# Designing a Minibinder for Stage V Sporulation Protein S

The surface covered by the binder on Stage V sporulation protein S was a helix lying alongside a set of strands. It offered aliphatic and aromatic side chains for packing, interspersed with charged ones. Against it sat a three-helix minibinder of 92 residues.

Target sequence: MEVLKVSAKSQPKSVAGAIAAVLREKGAVEVQAVGAGAVKQSVKSIAIARGYVAPNGIDLVCIPAFSKIAIEDEERTAIKFQLESR

Starting binder: GSYDDDDDDVAAFEALFARALDYFFEYQRRNGRSFDSASFASDYDEFLSLFRRFLRAADNGDDDAAEDALEAMRRMGGSFFADMSRFLREKR

In silico complex, binder last:
Amino acid sequence: MEVLKVSAKSQPKSVAGAIAAVLREKGAVEVQAVGAGAVKQSVKSIAIARGYVAPNGIDLVCIPAFSKIAIEDEERTAIKFQLESR
Amino acid sequence: GSYDDDDDDVAAFEALFARALDYFFEYQRRNGRSFDSASFASDYDEFLSLFRRFLRAADNGDDDAAEDALEAMRRMGGSFFADMSRFLREKR
């Protein structure tokens, strides 16, 4: 499974392009986001990527997996978005 | 439109979850497994409600509310999505 890490500063269209490229090549990709800002950017990126791959006939699905991690003495919620072409 | 970005993002993401749910229900039905789809769909609807709250808080710059909504999704979604994640792996 290819993994893409997203931050609060990531550009949604750029991440979406990377998501689309991996989906076209490998059929699945995992997007990892830590904290609310990164999750927001991930959601925007995934929504855009859905539009990028729709002309290819790819029926994109998404299943999140949740966890908590410690960063600099703060506990942060992390999400792994499991993306697959159908 | 003045609301395009937020509404489009939420609707698009909800459609992705709905498609995953459709595949999950079809898999369970095809394999003859007993499954309470009404209870599962109700939990899924509640999760989407939390997700919409998260996105609106994040877009408004309310970091505390966004983190609270995200934590609520984690508490509710951890075991809920484990079955769906297992399904996707088994399908392969």

All structures and binding changes here came from a computational model of the interface, not from measurement. In each round, a script made substitutions in the parent sequence, the best binder so far.

## Round 1: Arg19Ser/Phe54Pro

When Arg19Ser/Phe54Pro was introduced, the predicted complex was far weaker and had no reliable arrangement. Binder Arg19 had formed a salt bridge with target Asp59, while Phe54, in the second helix, had covered target Ala36 and Val39. Serine removed the charge and proline probably disturbed the helix, so either could have been responsible.

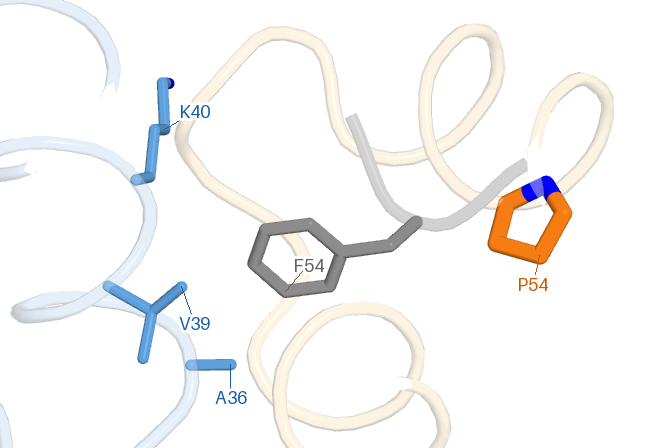
Phe54Pro overlaid on the parent's pose near target Ala36, Val39 and Lys40, with the old side chain gray, the new one orange and target residues blue. Throughout, dashed lines are the polar contacts of just the one model drawn; the description keeps to bonds found in a majority of the models.

## Round 2: Asp9Val/Leu16Pro/Leu55Met

The Asp9Val/Leu16Pro/Leu55Met variant, built from the parent sequence, was predicted to be the stronger binder and became the new parent. In the first helix, Pro16 kept leucine's contacts with target Arg50, Leu60 and Cys62, exchanged Ile46 for Val61, and gained a backbone hydrogen bond to Cys62. Proline has no amide hydrogen, so its carbonyl presumably accepted that bond.

Binder Met55 reached target Lys40 and Val43, where leucine had made no lasting contact. Position 9 left target Lys44 and only grazed Val43. The backbone pairing and added packing plausibly helped, but no substitution was isolated.

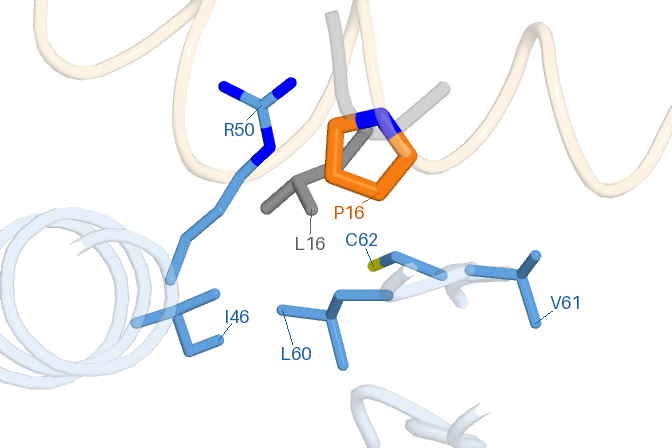
Leu16Pro beside target Ile46, Arg50, Leu60, Val61 and Cys62.

## Round 3: Ala58Tyr

For the Ala58Tyr variant, predicted affinity fell relative to the parent sequence. This second-helix alanine had rested against target Lys40, whereas tyrosine lay against target Ala36. Binder Phe54 lost target Lys40 and binder Met55 lost target Val43, suggesting that the large ring displaced its neighbors.

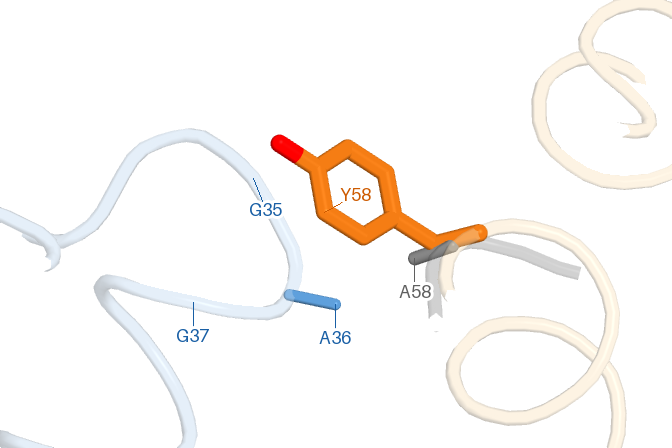
Ala58Tyr near target Gly35, Ala36 and Gly37, with the parent overlaid on the new pose.

## Round 4: Ala11Lys/Pro16Lys/Ala66Phe

Ala11Lys/Pro16Lys/Ala66Phe was evaluated next, and its predicted effect was strongly unfavorable. The binder could not be placed with confidence. Its Ala11 had touched target Ala47, its Pro16 had sat by target Arg50 and Cys62, and its Ala66 had skimmed target Ala36. Repulsion between the lysines and target Arg50 was one possible cause, and crowding by phenylalanine another.

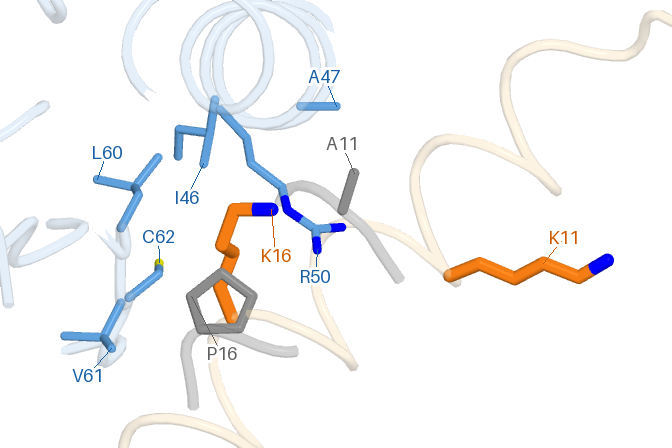
Pro16Lys and Ala11Lys with target Ile46, Ala47, Arg50 and Leu60 through Cys62.

## Round 5: Phe54Arg/Phe81Tyr

Predicted binding by the Phe54Arg/Phe81Tyr variant trailed far behind that of the parent sequence, and no dependable complex emerged. Binder Phe54 had covered target Ala36, Val39 and Lys40, while binder Phe81, in the third helix, had met target Ile63, Pro64 and Phe66. Both substitutions brought polar groups to largely nonpolar contacts, where burying them was probably costly.

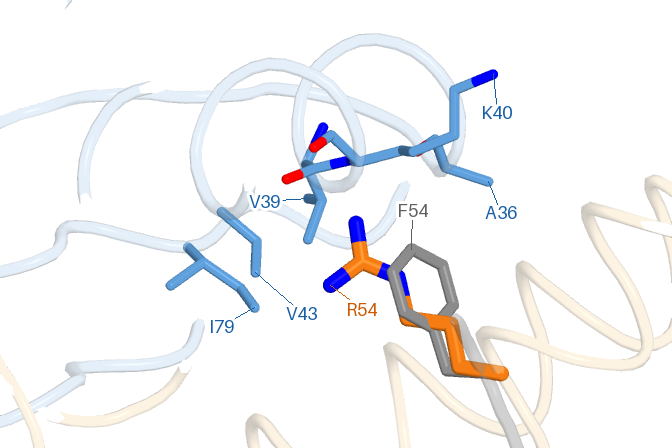
Phe54Arg overlaid on the parent's pose near target Ala36, Val39, Lys40, Val43 and Ile79.

## Round 6: Ala58Val

With Ala58Val in place, the modelled complex was weaker. Valine still touched target Lys40, but binder Phe54 and Met55 lost the same contacts as in round 3, and binder Asp59 lost its salt bridge to target Lys44. Even modest extra bulk seemed to unsettle this helix.

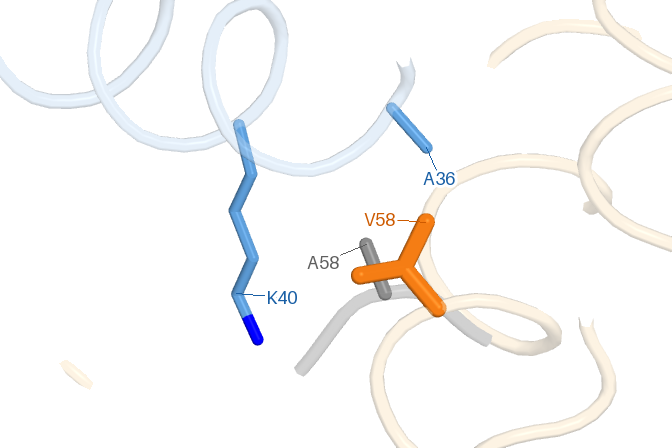
Ala58Val beside target Ala36 and Lys40.

## Round 7: Ala15Ile/Gly78Gln

The Ala15Ile/Gly78Gln variant was predicted to bind about as well as the parent sequence, which was retained. Isoleucine leaned on target Arg50, which alanine had only brushed, and glutamine, like glycine, hardly reached target Phe66. Binder Leu70 meanwhile lost target Gly35 and Ile79, perhaps offsetting the new packing.

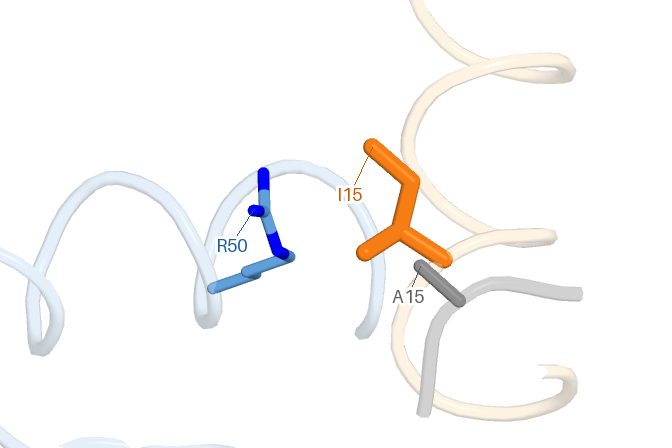
Ala15Ile beside target Arg50.

## Round 8: Phe54Tyr/Glu67Ile

For Phe54Tyr/Glu67Ile, computed affinity rose, and both substitutions were carried forward. Binder Glu67, in the third helix, had hydrogen-bonded to the backbone of target Ala36. Isoleucine made no persistent contact, but Tyr54 now bonded to that backbone while its ring stayed on target Ala36 and Val39, though no longer on Lys40. One side chain thus supplied both packing and a polar anchor, a plausible advantage. Binder Asp6 also gained a salt bridge to target Lys40.

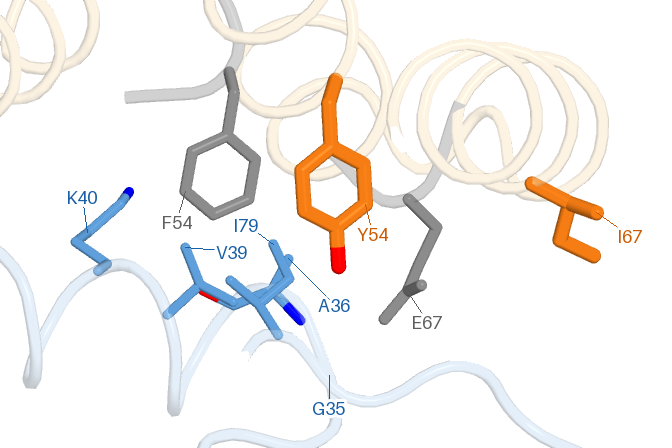
Phe54Tyr and Glu67Ile with target Gly35, Ala36, Val39, Lys40 and Ile79.

## Round 9: Ala20Val/Ala58Val

The prediction for Ala20Val/Ala58Val was strongly unfavorable. In the first helix, Val20 met target Val61 and Ile63 just as alanine had, and position 58 shifted its faint contact from target Ala36 to Gly37. However, binder Tyr23 lost packing against target Asp59, and binder Met55 lost target Ala36 and Val39. Crowding was a likely cause, although Ala58Val had already hurt alone, leaving Val20's share uncertain.

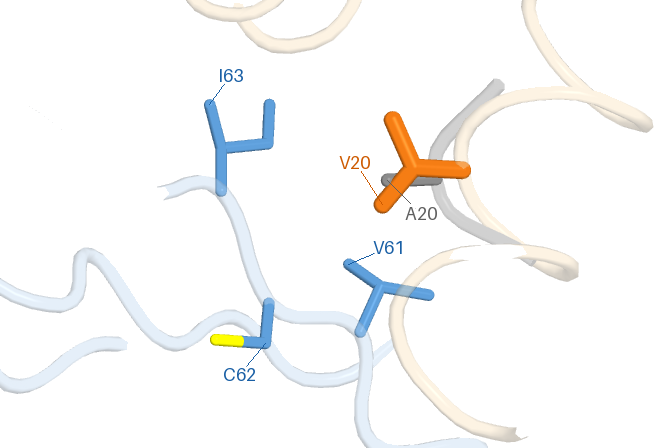
Ala20Val against target Val61, Cys62 and Ile63.

## Round 10: Leu88Phe

Modelled binding by the Leu88Phe variant surpassed that of the parent sequence, and the substitution was kept. Near the end of the third helix, leucine had contacted target Ile63 and Arg86. Phenylalanine preserved these contacts, including a backbone hydrogen bond to Arg86, and added target Val61 and Glu84. The broad ring apparently covered the strands more fully, and binder Arg92 gained a salt bridge to target Glu84.

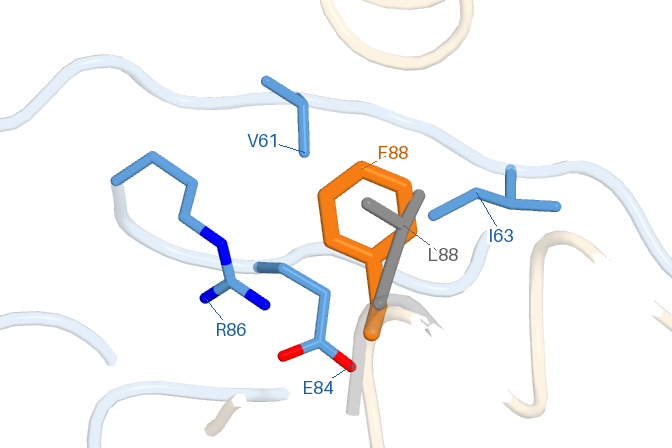
Leu88Phe among target Val61, Ile63, Glu84 and Arg86.

## Round 11: Phe51Met/Ile67Glu/Ser85Val

When Phe51Met/Ile67Glu/Ser85Val was introduced, the computed complex was much weaker and its geometry uncertain. Binder Phe51 had rested on target Val39, whereas Ile67 had no regular partner and Ser85 only grazed target Ile63. Losing the aromatic ring may have mattered, but the three effects could not be separated.

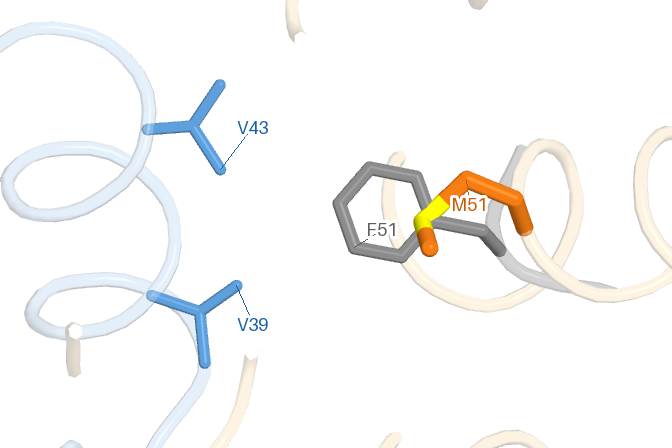
Phe51Met overlaid on the parent's pose near target Val39 and Val43.

## Round 12: Phe47Tyr

Built from the same parent sequence, the Phe47Tyr variant was predicted to be the weaker binder. Both versions of this second-helix ring lay against target Pro64 and Phe66, though binder Met55 lost target Ala36. The contacts explained little; the hydroxyl may have been poorly suited to its nonpolar surroundings.

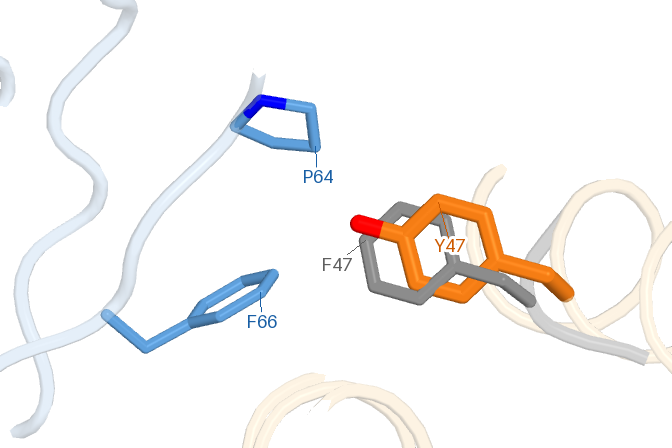
Phe47Tyr against target Pro64 and Phe66.

## Round 13: Asn31Val/Tyr54Met

For Asn31Val/Tyr54Met, expected affinity fell sharply. Binder position 31 had no stable target contact before or after. Met54 touched target Ala36 and Val39 but could not replace tyrosine's hydrogen bond, and binder Met55 lost both of those residues. That pointed toward position 54, without excluding an indirect effect of Val31.

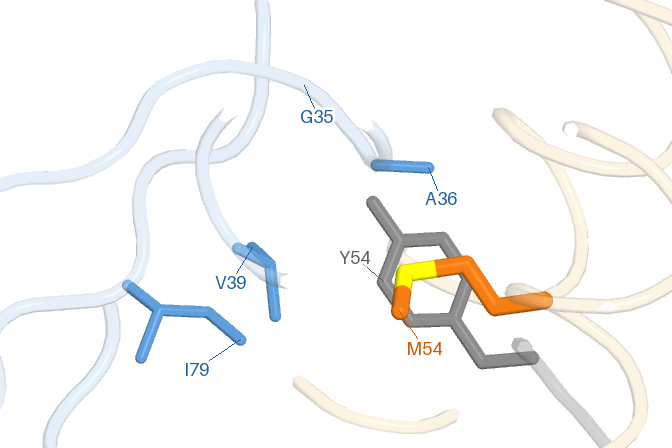
Tyr54Met near target Gly35, Ala36, Val39 and Ile79.

## Round 14: Ala12Tyr/Arg74Met

Ala12Tyr/Arg74Met was assessed, and the computed verdict was strongly unfavorable, with no trustworthy placement of the binder. Its Ala12 had lightly touched target Val43 and Ala47, where tyrosine may not have fitted. Its Arg74 had lain against target Phe66 and Lys68. Methionine removed the like charge beside that lysine, but any benefit was hidden in this pairing.

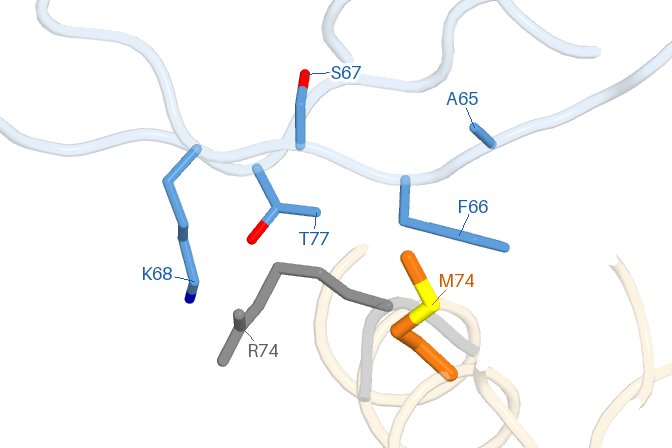
Arg74Met near target Ala65 through Lys68 and Thr77.

## Round 15: Tyr54Phe

Predicted binding by the Tyr54Phe variant fell far short of the parent's. Phenylalanine covered target Ala36 and Val39, but the hydrogen bond disappeared, as did the salt bridge from binder Asp6 to target Lys40. This substitution isolated the hydroxyl. Earlier parents may have tolerated Phe54 because their Glu67 bonded to the backbone of target Ala36, which Ile67 did not.

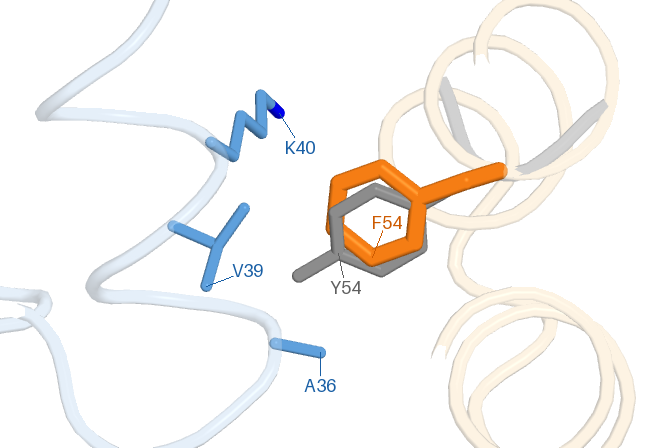
Tyr54Phe near target Ala36, Val39 and Lys40, with the parent overlaid on the new pose.

## Round 16: Asp5Ser/Phe88Pro

With Asp5Ser/Phe88Pro introduced, the predicted complex was weaker. Neither new residue kept hold of the target. Binder Asp5 had only skimmed target Lys40 and Lys44, whereas Phe88 had spanned target Val61, Ile63, Glu84 and Arg86. Losing that ring, along with the salt bridge from binder Arg92 to target Glu84, seemed the likelier cause.

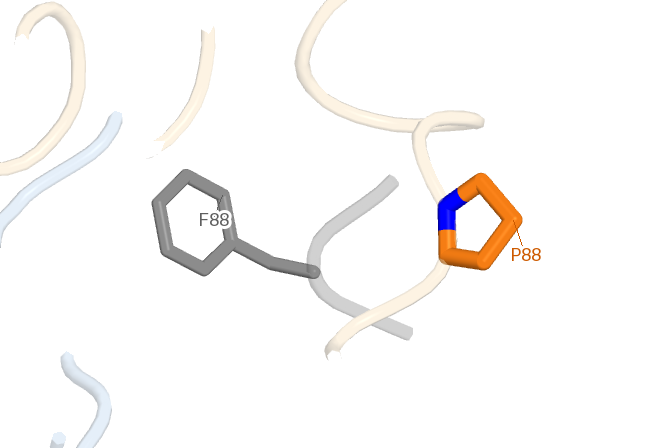
Phe88Pro with the parent overlaid on the new pose and no target residue near enough to draw.

## What the target wanted from a binder

The best design came from round 10 and carried Asp9Val/Leu16Pro/Phe54Tyr/Leu55Met/Glu67Ile/Leu88Phe. It had a confidently modelled interface and was predicted to bind far better than the start.

Final binder: GSYDDDDDVVAAFEAPFARALDYFFEYQRRNGRSFDSASFASDYDEFLSLFRRYMRAADNGDDDAAIDALEAMRRMGGSFFADMSRFFREKR

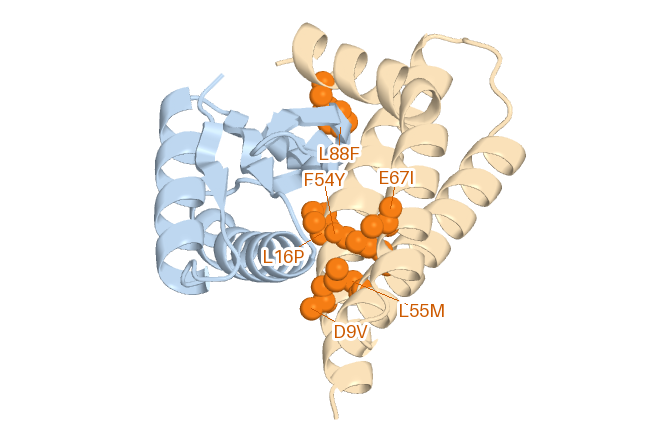
The final complex, with the target pale blue, the binder pale orange and side chains differing from the start as orange spheres.

Along the target helix, the predictions favored tyrosine at binder position 54, hydrogen-bonded to the backbone of target Ala36. Binder Phe51 and Met55 supplied nonpolar packing nearby, and binder Asp6 and Asp59 paired with target Lys40.

Along the strands, they favored a broad aromatic ring at binder position 88, over target Val61 and Ile63. Binder Pro16 paired with the backbone of target Cys62, and binder phenylalanines 13, 17, 47 and 81 gathered around the target's Pro64 and Phe66 patch. Binder Arg19, Glu71 and Arg92 complemented target Asp59, Lys68 and Glu84, respectively.

The predictions argued against enlarging binder Ala58, adding a hydroxyl at position 47 or removing the one at 54. More tentatively, since these changes came in combinations, they favored keeping binder positions 12 and 20 small, and avoiding proline at 54 or 88 and positive charge at 16 or 54.